Reading substitutions in a minibinder against a polymer-forming cytoskeletal protein

The target is the polymer-forming cytoskeletal protein from Verrucomicrobiota bacterium; the sequence used may be one domain of it.
Target sequence: MAAAGAPLAPAGAVAEVGLVARHFAQFMKAITGTVEGDLSVSEHLILQGMVTGNITVEQGGSLHLHGMCCKSLIVNLGGRATVHGMVSEDITNRGGNVSVFGMVVGSVHSQSGETHIAPSAVVKNKRSNVANDDGS
Starting minibinder, 91 residues and the first template: EEDEDFEELERFKKQLKFVLKLRKLLKNADKLSKEKLEELREVIDEYIEFLGELVDEFEGSNSAFVFVLKNFIRFLKEMKEKIDAEIKKKE

Predicted complex (target, then binder):
């Protein structure tokens, strides 16, 4: 018996789990470097690096942004984006599902779809909505 | 506190815009002299050092910002690698 490793299951069950995991892994992409210019996302993408242009999430696309978008993030109908990192300009939701936990220097425009801005997020609109300060 | 966080993001955005201008200049690095490339490398090194100080300052207090700063430092190091390669071509 291997020290780490009684098999979790009989060979048939392990093969099924392995096949599903392999297919899932083939759809998950991670970018750790720099993408020059604009990026269009039509499948599952984890962006840990940097995109110097706009990012557009299309129908069927799913973006997990941990790094940086140097311009704007646009989410079209049927797209999904979760922002943990930074968007230097605007986020525009045109019918997708957007969750913001990180930082957005511009504005978040929710034209349609679902947009959630977490309490922990640093965004311009939250400051504007706090608004008529008392001078502080 | 919240105003300070957003002020730091706006400052960072200005720095990002400057670096993106440097990156545009480096798209034509083959047309730059060795001396100009060495000047740009020095500017990038100063930026990396400054950003390293910000990482140390915000470590433990704003992990999302630290992650973004570290990514930006890596971006600058990549730019420096491209500069070094172009300098070697001119030797």
């Amino acid at each position: 018996m291997a020290a780490a490793g009684a098999p979790l299951a009989p060979a048939g069950a392990v093969a099924e789990v392995g096949l599903v995991a392999r297919h899932f892994a083939q759809f998950m992409k991670a970018i750790t470097g720099t993408v020059e210019g604009d990026l269009s996302v039509s499948e599952h993408l984890i962006l840990q690096g940097m995109v110097t242009g706009n990012i557009t999430v299309e129908q069927g696309g799913s973006l997990h942004l941990h790094g940086m978008c140097c311009k704007s993030l646009i989410v079209n109908l049927g797209g999904r984006a979760t922002v943990h990192g930074m968007v230097s300009e605007d986020i525009t939701n045109r019918g997708g599902n957007v969750s913001v936990f990180g930082m957005v220097v511009g504005s978040v425009h929710s034209q349609s779809g679902e947009t959630h801005i977490a309490p922990s997020a640093v965004v311009k609109n939250k400051r504007s909505n706090v608004a008529n300060d008392d001078g502080s | 506190e919240e105003d300070e966080d957003f002020e730091e993001l706006e400052r960072f955005k200005k720095q990002l815009k400057f670096v993106l201008k440097l990156r545009k200049l480096l798209k034509n690095a083959d047309k730059l002299s060795k001396e100009k490339l060495e000047e740009l490398r020095e500017v990038i090194d100063e930026y990396i050092e400054f950003l390293g100080e910000l990482v140390d300052e915000f470590e433990g207090s704003n992990s999302a910002f630290v992650f973004v700063l570290k990514n930006f430092i890596r971006f600058l190091k990549e730019m420096k690698e491209k500069i070094d390669a172009e300098i070697k071509k001119k030797e």
Every structure and every outcome below is computed; no laboratory measurement of affinity stands behind them.

Q: In the binder's helix 1, F12 rests on the target's M68 and M86, and R23 forms a salt bridge with E36 while packing against T52. In helix 3, R74 hydrogen-bonds to the backbone of T32. What happens with F12W, R23K and R74Q together?
A: The candidate is much less likely to bind, by the model, and the template stays as it is. No trustworthy placement comes out, so there are no new contacts to compare. Q74 lacks arginine's charge and W12 is bulkier than phenylalanine, but the trio can't be pulled apart.

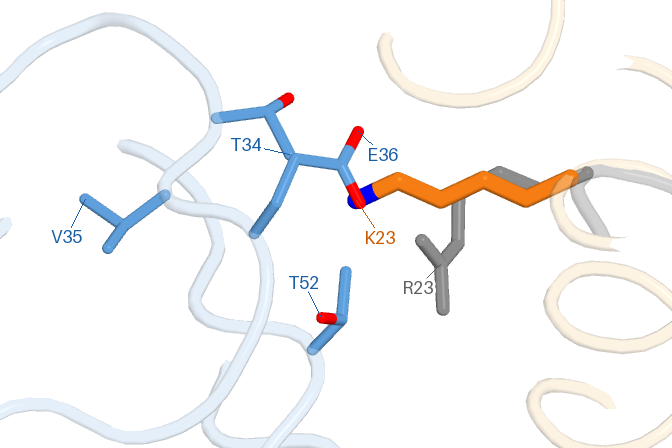
Close-up of R23K laid onto the template's pose, with the old side chain gray, the new one orange and the target's T34, V35, E36 and T52 blue. In every panel, a dashed line is a polar contact in that particular model; some don't hold up in repeat predictions, and the text doesn't count them.

Q: F67, in the binder's helix 3, packs against the target's H66. What does the single substitution F67Y do?
A: By the model, this candidate is more likely to bind, and it becomes the template. Y67 hydrogen-bonds to H66 and also packs on H84 and G85. The likely reason is that tyrosine keeps the aromatic ring and adds a polar hydroxyl, which suits a histidine. The whole pose shifts too, and L9 now reaches V123.

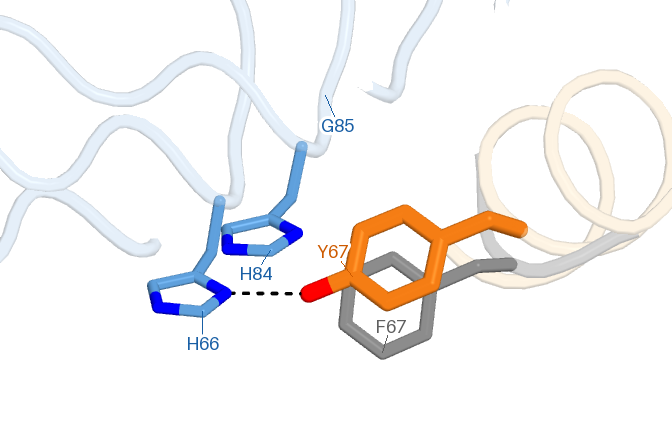
Close-up of F67Y, the old binder laid onto the new pose, with the target's H66, H84 and G85.

Q: N62 sits in a binder loop, making only slight contact with the target's S120 and V122. A64, in helix 3, lies against G102. What follows from N62H with A64M?
A: Binding becomes much less likely, by the model, so the template is kept. The model settles on no reliable pose. Methionine is far larger than alanine and may crowd the surface at G102, though N62H could share the blame.

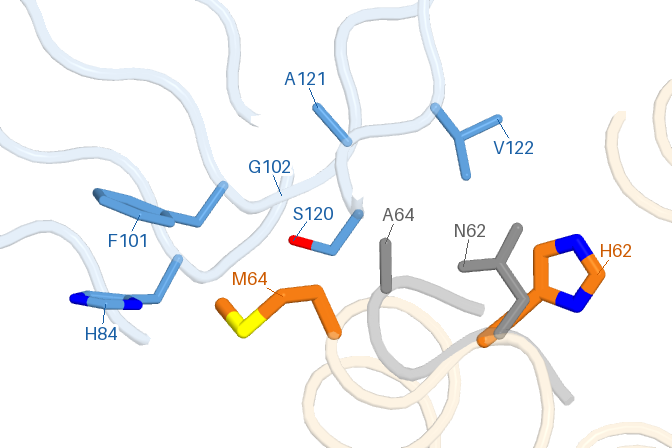
Close-up of A64M and N62H laid onto the template's pose, with the target's H84, F101, G102, S120, A121 and V122.

Q: F6, in helix 1, packs on the target's K124, and V68, in helix 3, on M68, M86 and M103. How does the pair F6Y and V68A fare?
A: The model makes it much less likely to bind, and the template does not change. Again no dependable pose emerges. Alanine offers less greasy surface than valine to three methionines, which may matter here, but F6Y came along and neither is tested alone.

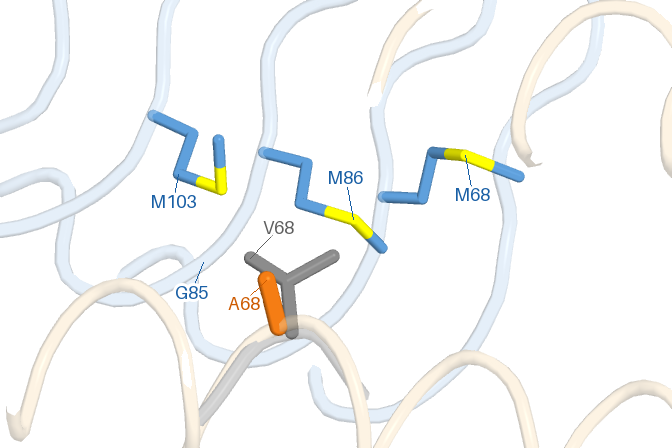
Close-up of V68A, with the target's M68, G85, M86 and M103.

Q: E10, in helix 1, only brushes the target's V105. Y67 holds its hydrogen bond to H66 and packs on H66, H84 and G85. What do E10R and Y67Q do together?
A: This candidate is much less likely to bind, by the model; the template stands. R10 still only brushes V105, while Q67 keeps no steady contact with the target. Losing the aromatic ring beside the histidines is the plausible cause, although E10R isn't ruled out.

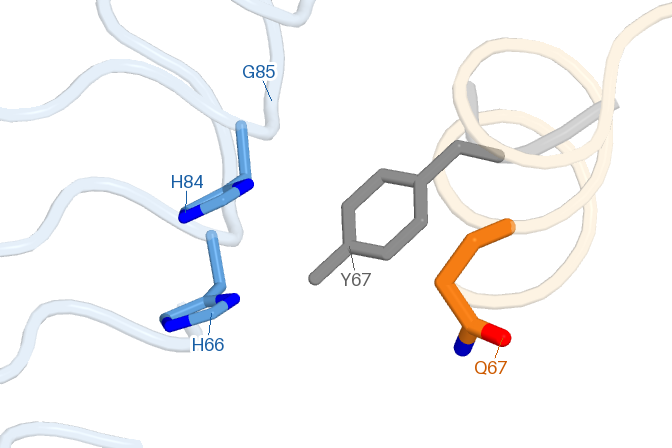
Close-up of Y67Q, with the target's H66, H84 and G85.

Q: In the current template, helix 1's R23 pairs its charge with the target's E36 and both hydrogen-bonds to and packs on T34. What does R23Y change?
A: The candidate is more likely to bind, by the model, and is carried forward. Y23 gives up the salt bridge and the hydrogen bond, but packs on T34 and M50. Perhaps aromatic surface against methionine repays the lost charge pairing.

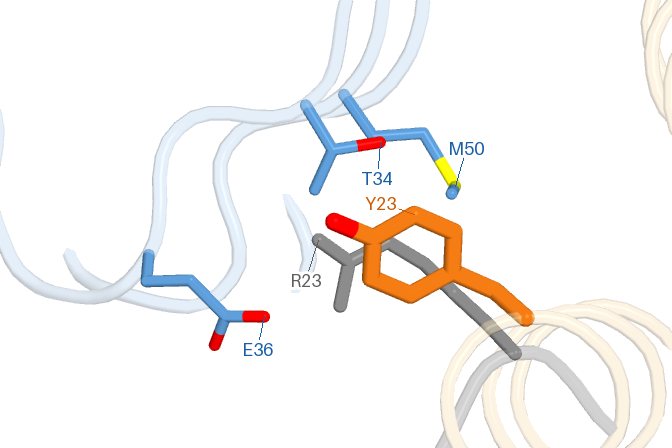
Close-up of R23Y, with the target's T34, E36 and M50.

Q: F6 leans on the target's K124 and K13 on V105, both from helix 1. What comes of F6L with K13R?
A: Very little: by the model it is about as likely to bind as the template, which therefore stays. L6 still touches K124. R13 keeps V105 and adds a hydrogen bond to the backbone of S88, yet that extra bond brings no predicted gain, at least in this pairing.

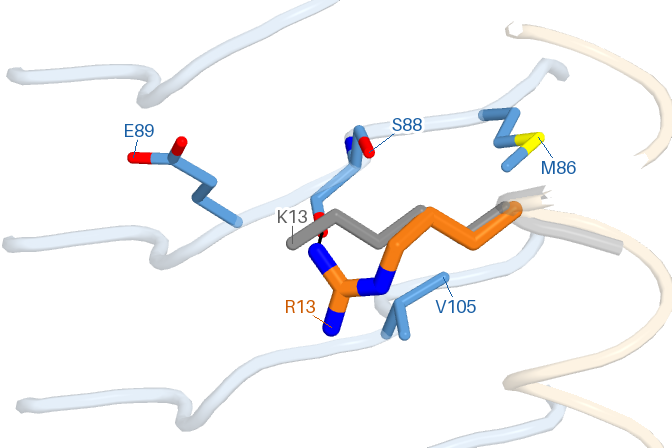
Close-up of K13R, with the target's M86, S88, E89 and V105.

Q: L16, in helix 1, packs on the target's M68, C70 and M86; F72, in helix 3, on M68 and M86. What if both become valine, L16V and F72V?
A: Binding is much less likely, by the model, and the template is retained. V16 loses C70, and V72 is left with a faint touch on M68. Smaller side chains probably cover too little of this greasy surface, though the shares of the two substitutions stay unknown.

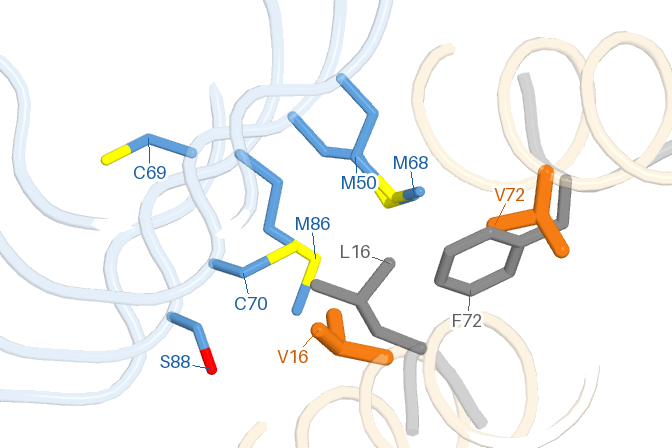
Close-up of L16V and F72V, with the target's M50, M68, C69, C70, M86 and S88.

Q: L20, one of helix 1's leucines, packs on the target's M50 and T52. What does L20Q do by itself?
A: By the model the candidate is much less likely to bind, so the template remains. No pose can be relied on. Here one substitution carries the whole effect, and the probable reason is a polar side chain replacing a greasy one beside methionine.

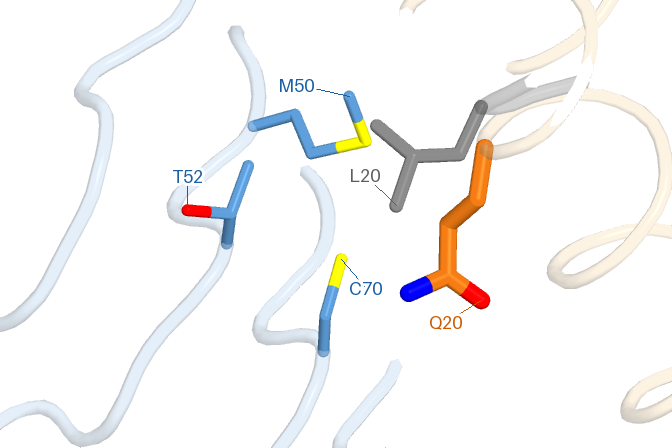
Close-up of L20Q, with the target's M50, T52 and C70.

Q: K13 packs on the target's V105, F65 on M103 and V122, and F72 on M68 and M86. What happens with K13I, F65L and F72I together?
A: Much less likely to bind, says the model, and the template is unchanged. With no credible pose, the contacts explain nothing directly. Two aromatic rings are lost at once, which may weaken the packing, but K13I also removes a charge.

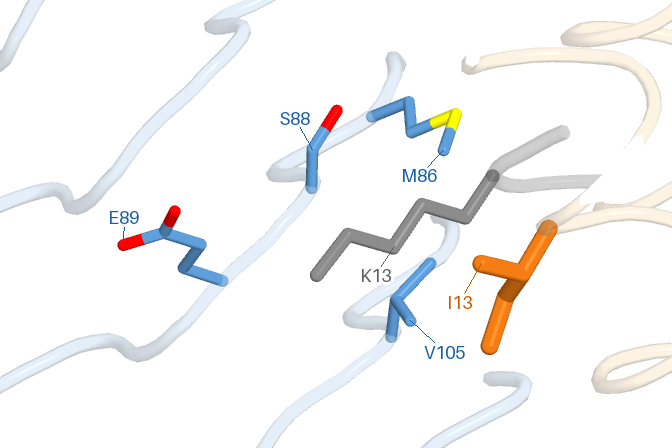
Close-up of K13I, with the target's M86, S88, E89 and V105.

Q: E2, in a loop near the binder's start, grazes the target's N125. M79, in helix 3, has no steady contact. What do E2D and M79Y bring?
A: The pair is more likely to bind, by the model, and becomes the template. D2 touches nothing steadily, and Y79 just grazes M50. Elsewhere V68 gains M68 while Y23 loses M50. These small exchanges do not really explain the gain.

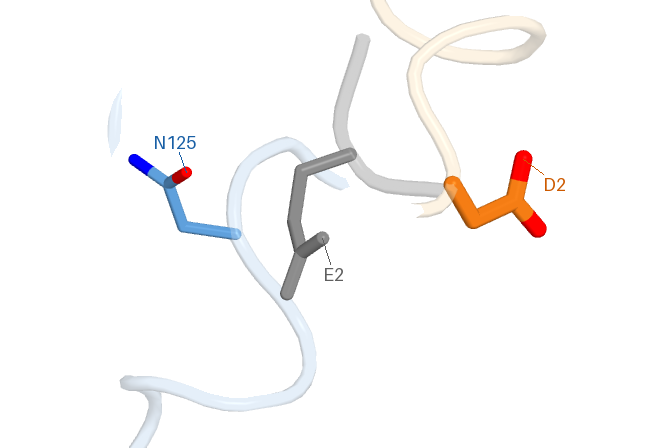
Close-up of E2D, with the target's N125.

Q: L9, in helix 1, packs on the target's M103, V105, V122, V123 and K124. What does L9I, a change of shape more than of character, do?
A: The candidate is much less likely to bind, by the model; the template stays put. I9 keeps only M103 and V105. Isoleucine is as greasy as leucine but branches closer to the backbone, so its shape probably fits this patch less well.

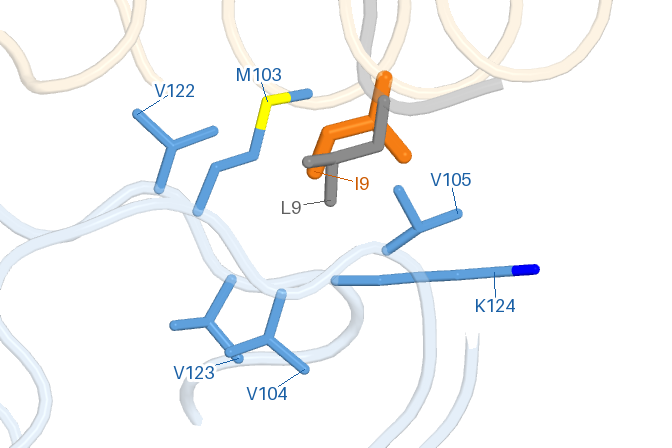
Close-up of L9I, with the target's M103, V104, V105, V122, V123 and K124.

Q: F72 now packs on the target's M68. What does F72L do alone?
A: It is less likely to bind, by the model, though the drop is not among the largest, and the template holds. L72 still packs on M68, so the listed contacts don't show the difference. Leucine's lack of an aromatic ring is a reasonable guess.

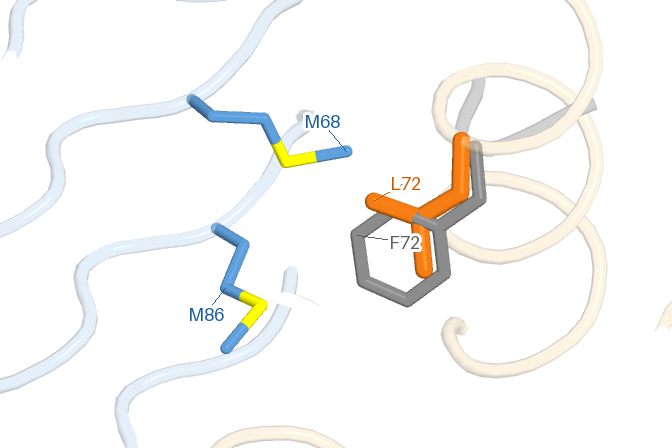
Close-up of F72L, with the target's M68 and M86.

Q: L9 still covers the target's M103, V105, V122, V123 and K124; F12 packs on M86 and M103, and F65 on M103 and V122. What follows from L9Y, F12M and F65L?
A: By the model, binding is much less likely, and the template survives. Y9 loses M103 and V122, M12 loses M86, and L65 has no steady contact left. The shared loss of greasy packing likely hurts, but no one substitution can be singled out.

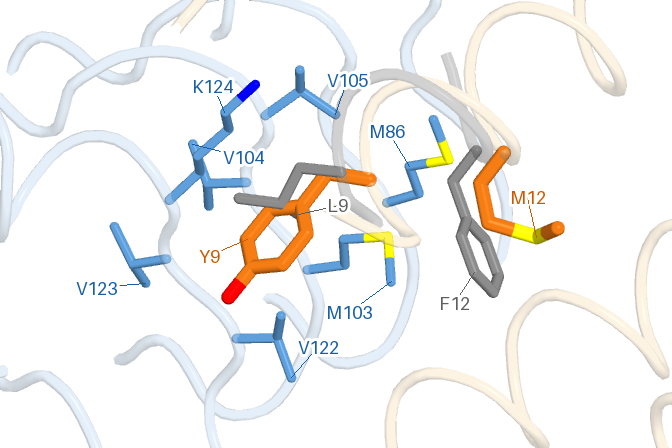
Close-up of L9Y and F12M, with the target's M86, M103, V104, V105, V122, V123 and K124.

Q: D5 in helix 1 and E49 in helix 2 have no steady contact with the target, and V19 in helix 1 only brushes M50. What do D5N, V19L and E49A do?
A: The trio is more likely to bind, by the model, and is the new template. N5 hydrogen-bonds to the backbone of V123; L19 and A49 make no steady contact. That new bond may help, but the other two substitutions could also contribute.

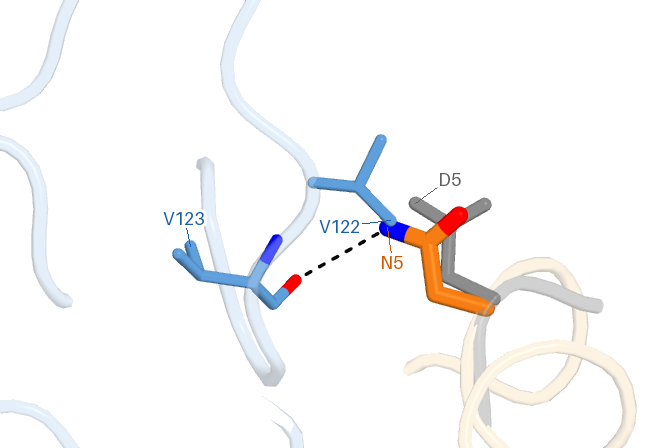
Close-up of D5N, with the target's V122 and V123.

Q: N71, in helix 3, hydrogen-bonds to the backbone of the target's H66 and packs on M68. E78, further along, brushes T32. What happens with N71F and E78Q?
A: The candidate is less likely to bind, by the model, and the template is kept. F71 packs on G49, G67 and M68 but loses the hydrogen bond, and Q78 has no steady contact. Extra packing may not make up for that polar link.

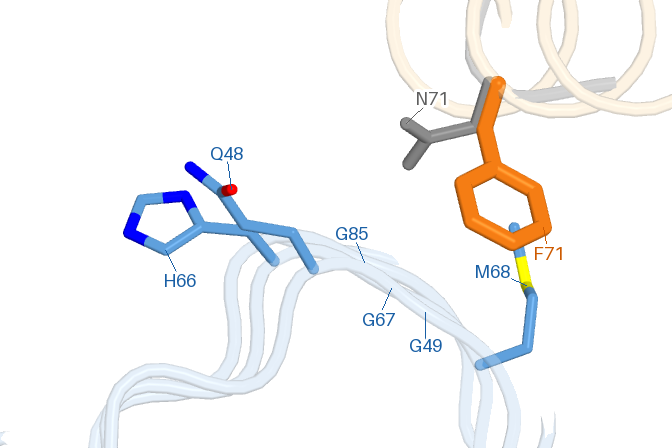
Close-up of N71F, with the target's Q48, G49, H66, G67, M68 and G85.

Q: N71F comes again from the same template, where N71 bonds to the backbone of H66 and packs on M68, now with E8N in helix 1 and D45N in helix 2, neither position in steady contact. Does the new company matter?
A: It is still less likely to bind, by the model, so the template doesn't move. F71 makes the same contacts as before, again without the hydrogen bond, while N8 and N45 touch nothing steadily. N71F is common to both candidates, which strengthens the suspicion against it without proving it.

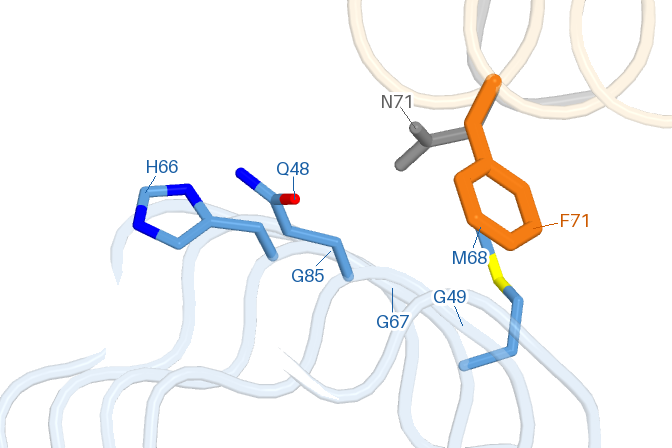
Close-up of N71F alongside E8N and D45N, with the target's Q48, G49, H66, G67, M68 and G85.

Q: L9 packs on the target's M103, V105, V122 and V123; Y23 packs on T34 and E36 and hydrogen-bonds to E36; Y67 hydrogen-bonds to H66 and packs on H84 and G85. What do L9M, Y23H and Y67F do?
A: Less likely to bind, by the model, and the template is retained. M9 and H23 keep their contacts, and M9 adds K124. F67 packs on H66, H84 and G85 but, without the hydroxyl, loses the hydrogen bond, a plausible though unisolated cause.

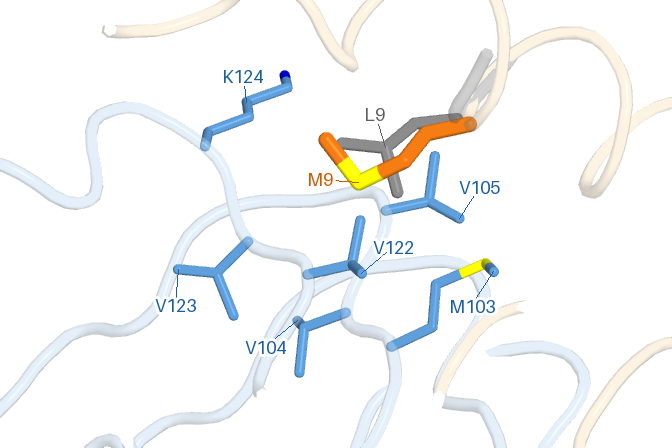
Close-up of L9M, with the target's M103, V104, V105, V122, V123 and K124.

Q: E8, in helix 1, has no steady contact; F12 packs on the target's M86 and M103, and A64 on G102 and V122. What comes of E8V, F12A and A64V?
A: The candidate is more likely to bind, by the model, and replaces the template. V8 brushes M103 and V122, A12 still packs on M86 and M103, and V64 adds M103 to its contacts. A little more greasy surface near M103 and V122 may be the reason, with credit undivided.

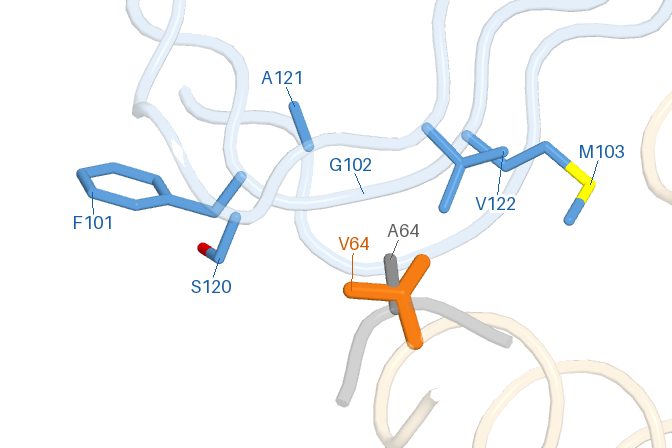
Close-up of A64V, with the target's F101, G102, M103, S120, A121 and V122.

This last candidate is the best overall, and by the model much more likely to bind than the starting design. It carries E2D, D5N, E8V, F12A, V19L, R23Y, E49A, A64V, F67Y and M79Y.
Final sequence: EDDENFEVLERAKKQLKFLLKLYKLLKNADKLSKEKLEELREVIDEYIAFLGELVDEFEGSNSVFVYVLKNFIRFLKEYKEKIDAEIKKKE

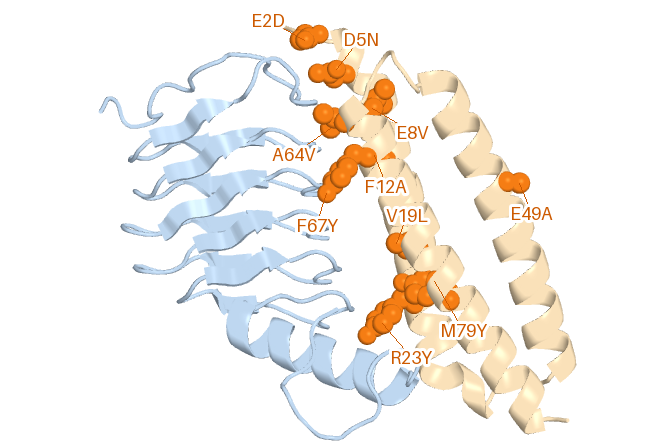
The whole final complex, with the target pale blue, the binder pale orange and the side chains that differ from the start shown as orange spheres.

What does this target want from a binder? The predictions favor a greasy face built from helices 1 and 3, set against the target's methionines and valines, with a few polar contacts around it.

In helix 1, L9 covers M103, V105, V122, V123 and K124; isoleucine alone costs much there, and tyrosine and methionine appear only in losing groups. L20 needs to stay greasy beside M50 and T52, since glutamine alone fails badly. L16 packs on M68, C70 and M86, and its valine version is tested only alongside F72V. Position 23 favors tyrosine over arginine, while K27 supplies a salt bridge to E36. Position 12 tolerates alanine in the final combination; tryptophan and methionine there were each part of losing groups.

In helix 3, position 67 favors tyrosine, whose ring and hydroxyl both suit H66. F72 is best left aromatic: leucine alone is worse, and valine and isoleucine sit in groups that do much worse. N71 is probably worth keeping for its bond to the backbone of H66. Position 64 accepts valine in a winning group, whereas methionine belongs to a losing pair, so modest size looks safer.

What the predictions advise against is a polar side chain at position 20, a change of shape at position 9 and the loss of the ring at position 72. More cautiously, they also speak against trading N71's hydrogen bond for bulk. An added contact is no guarantee either: R13's extra hydrogen bond came with no predicted gain.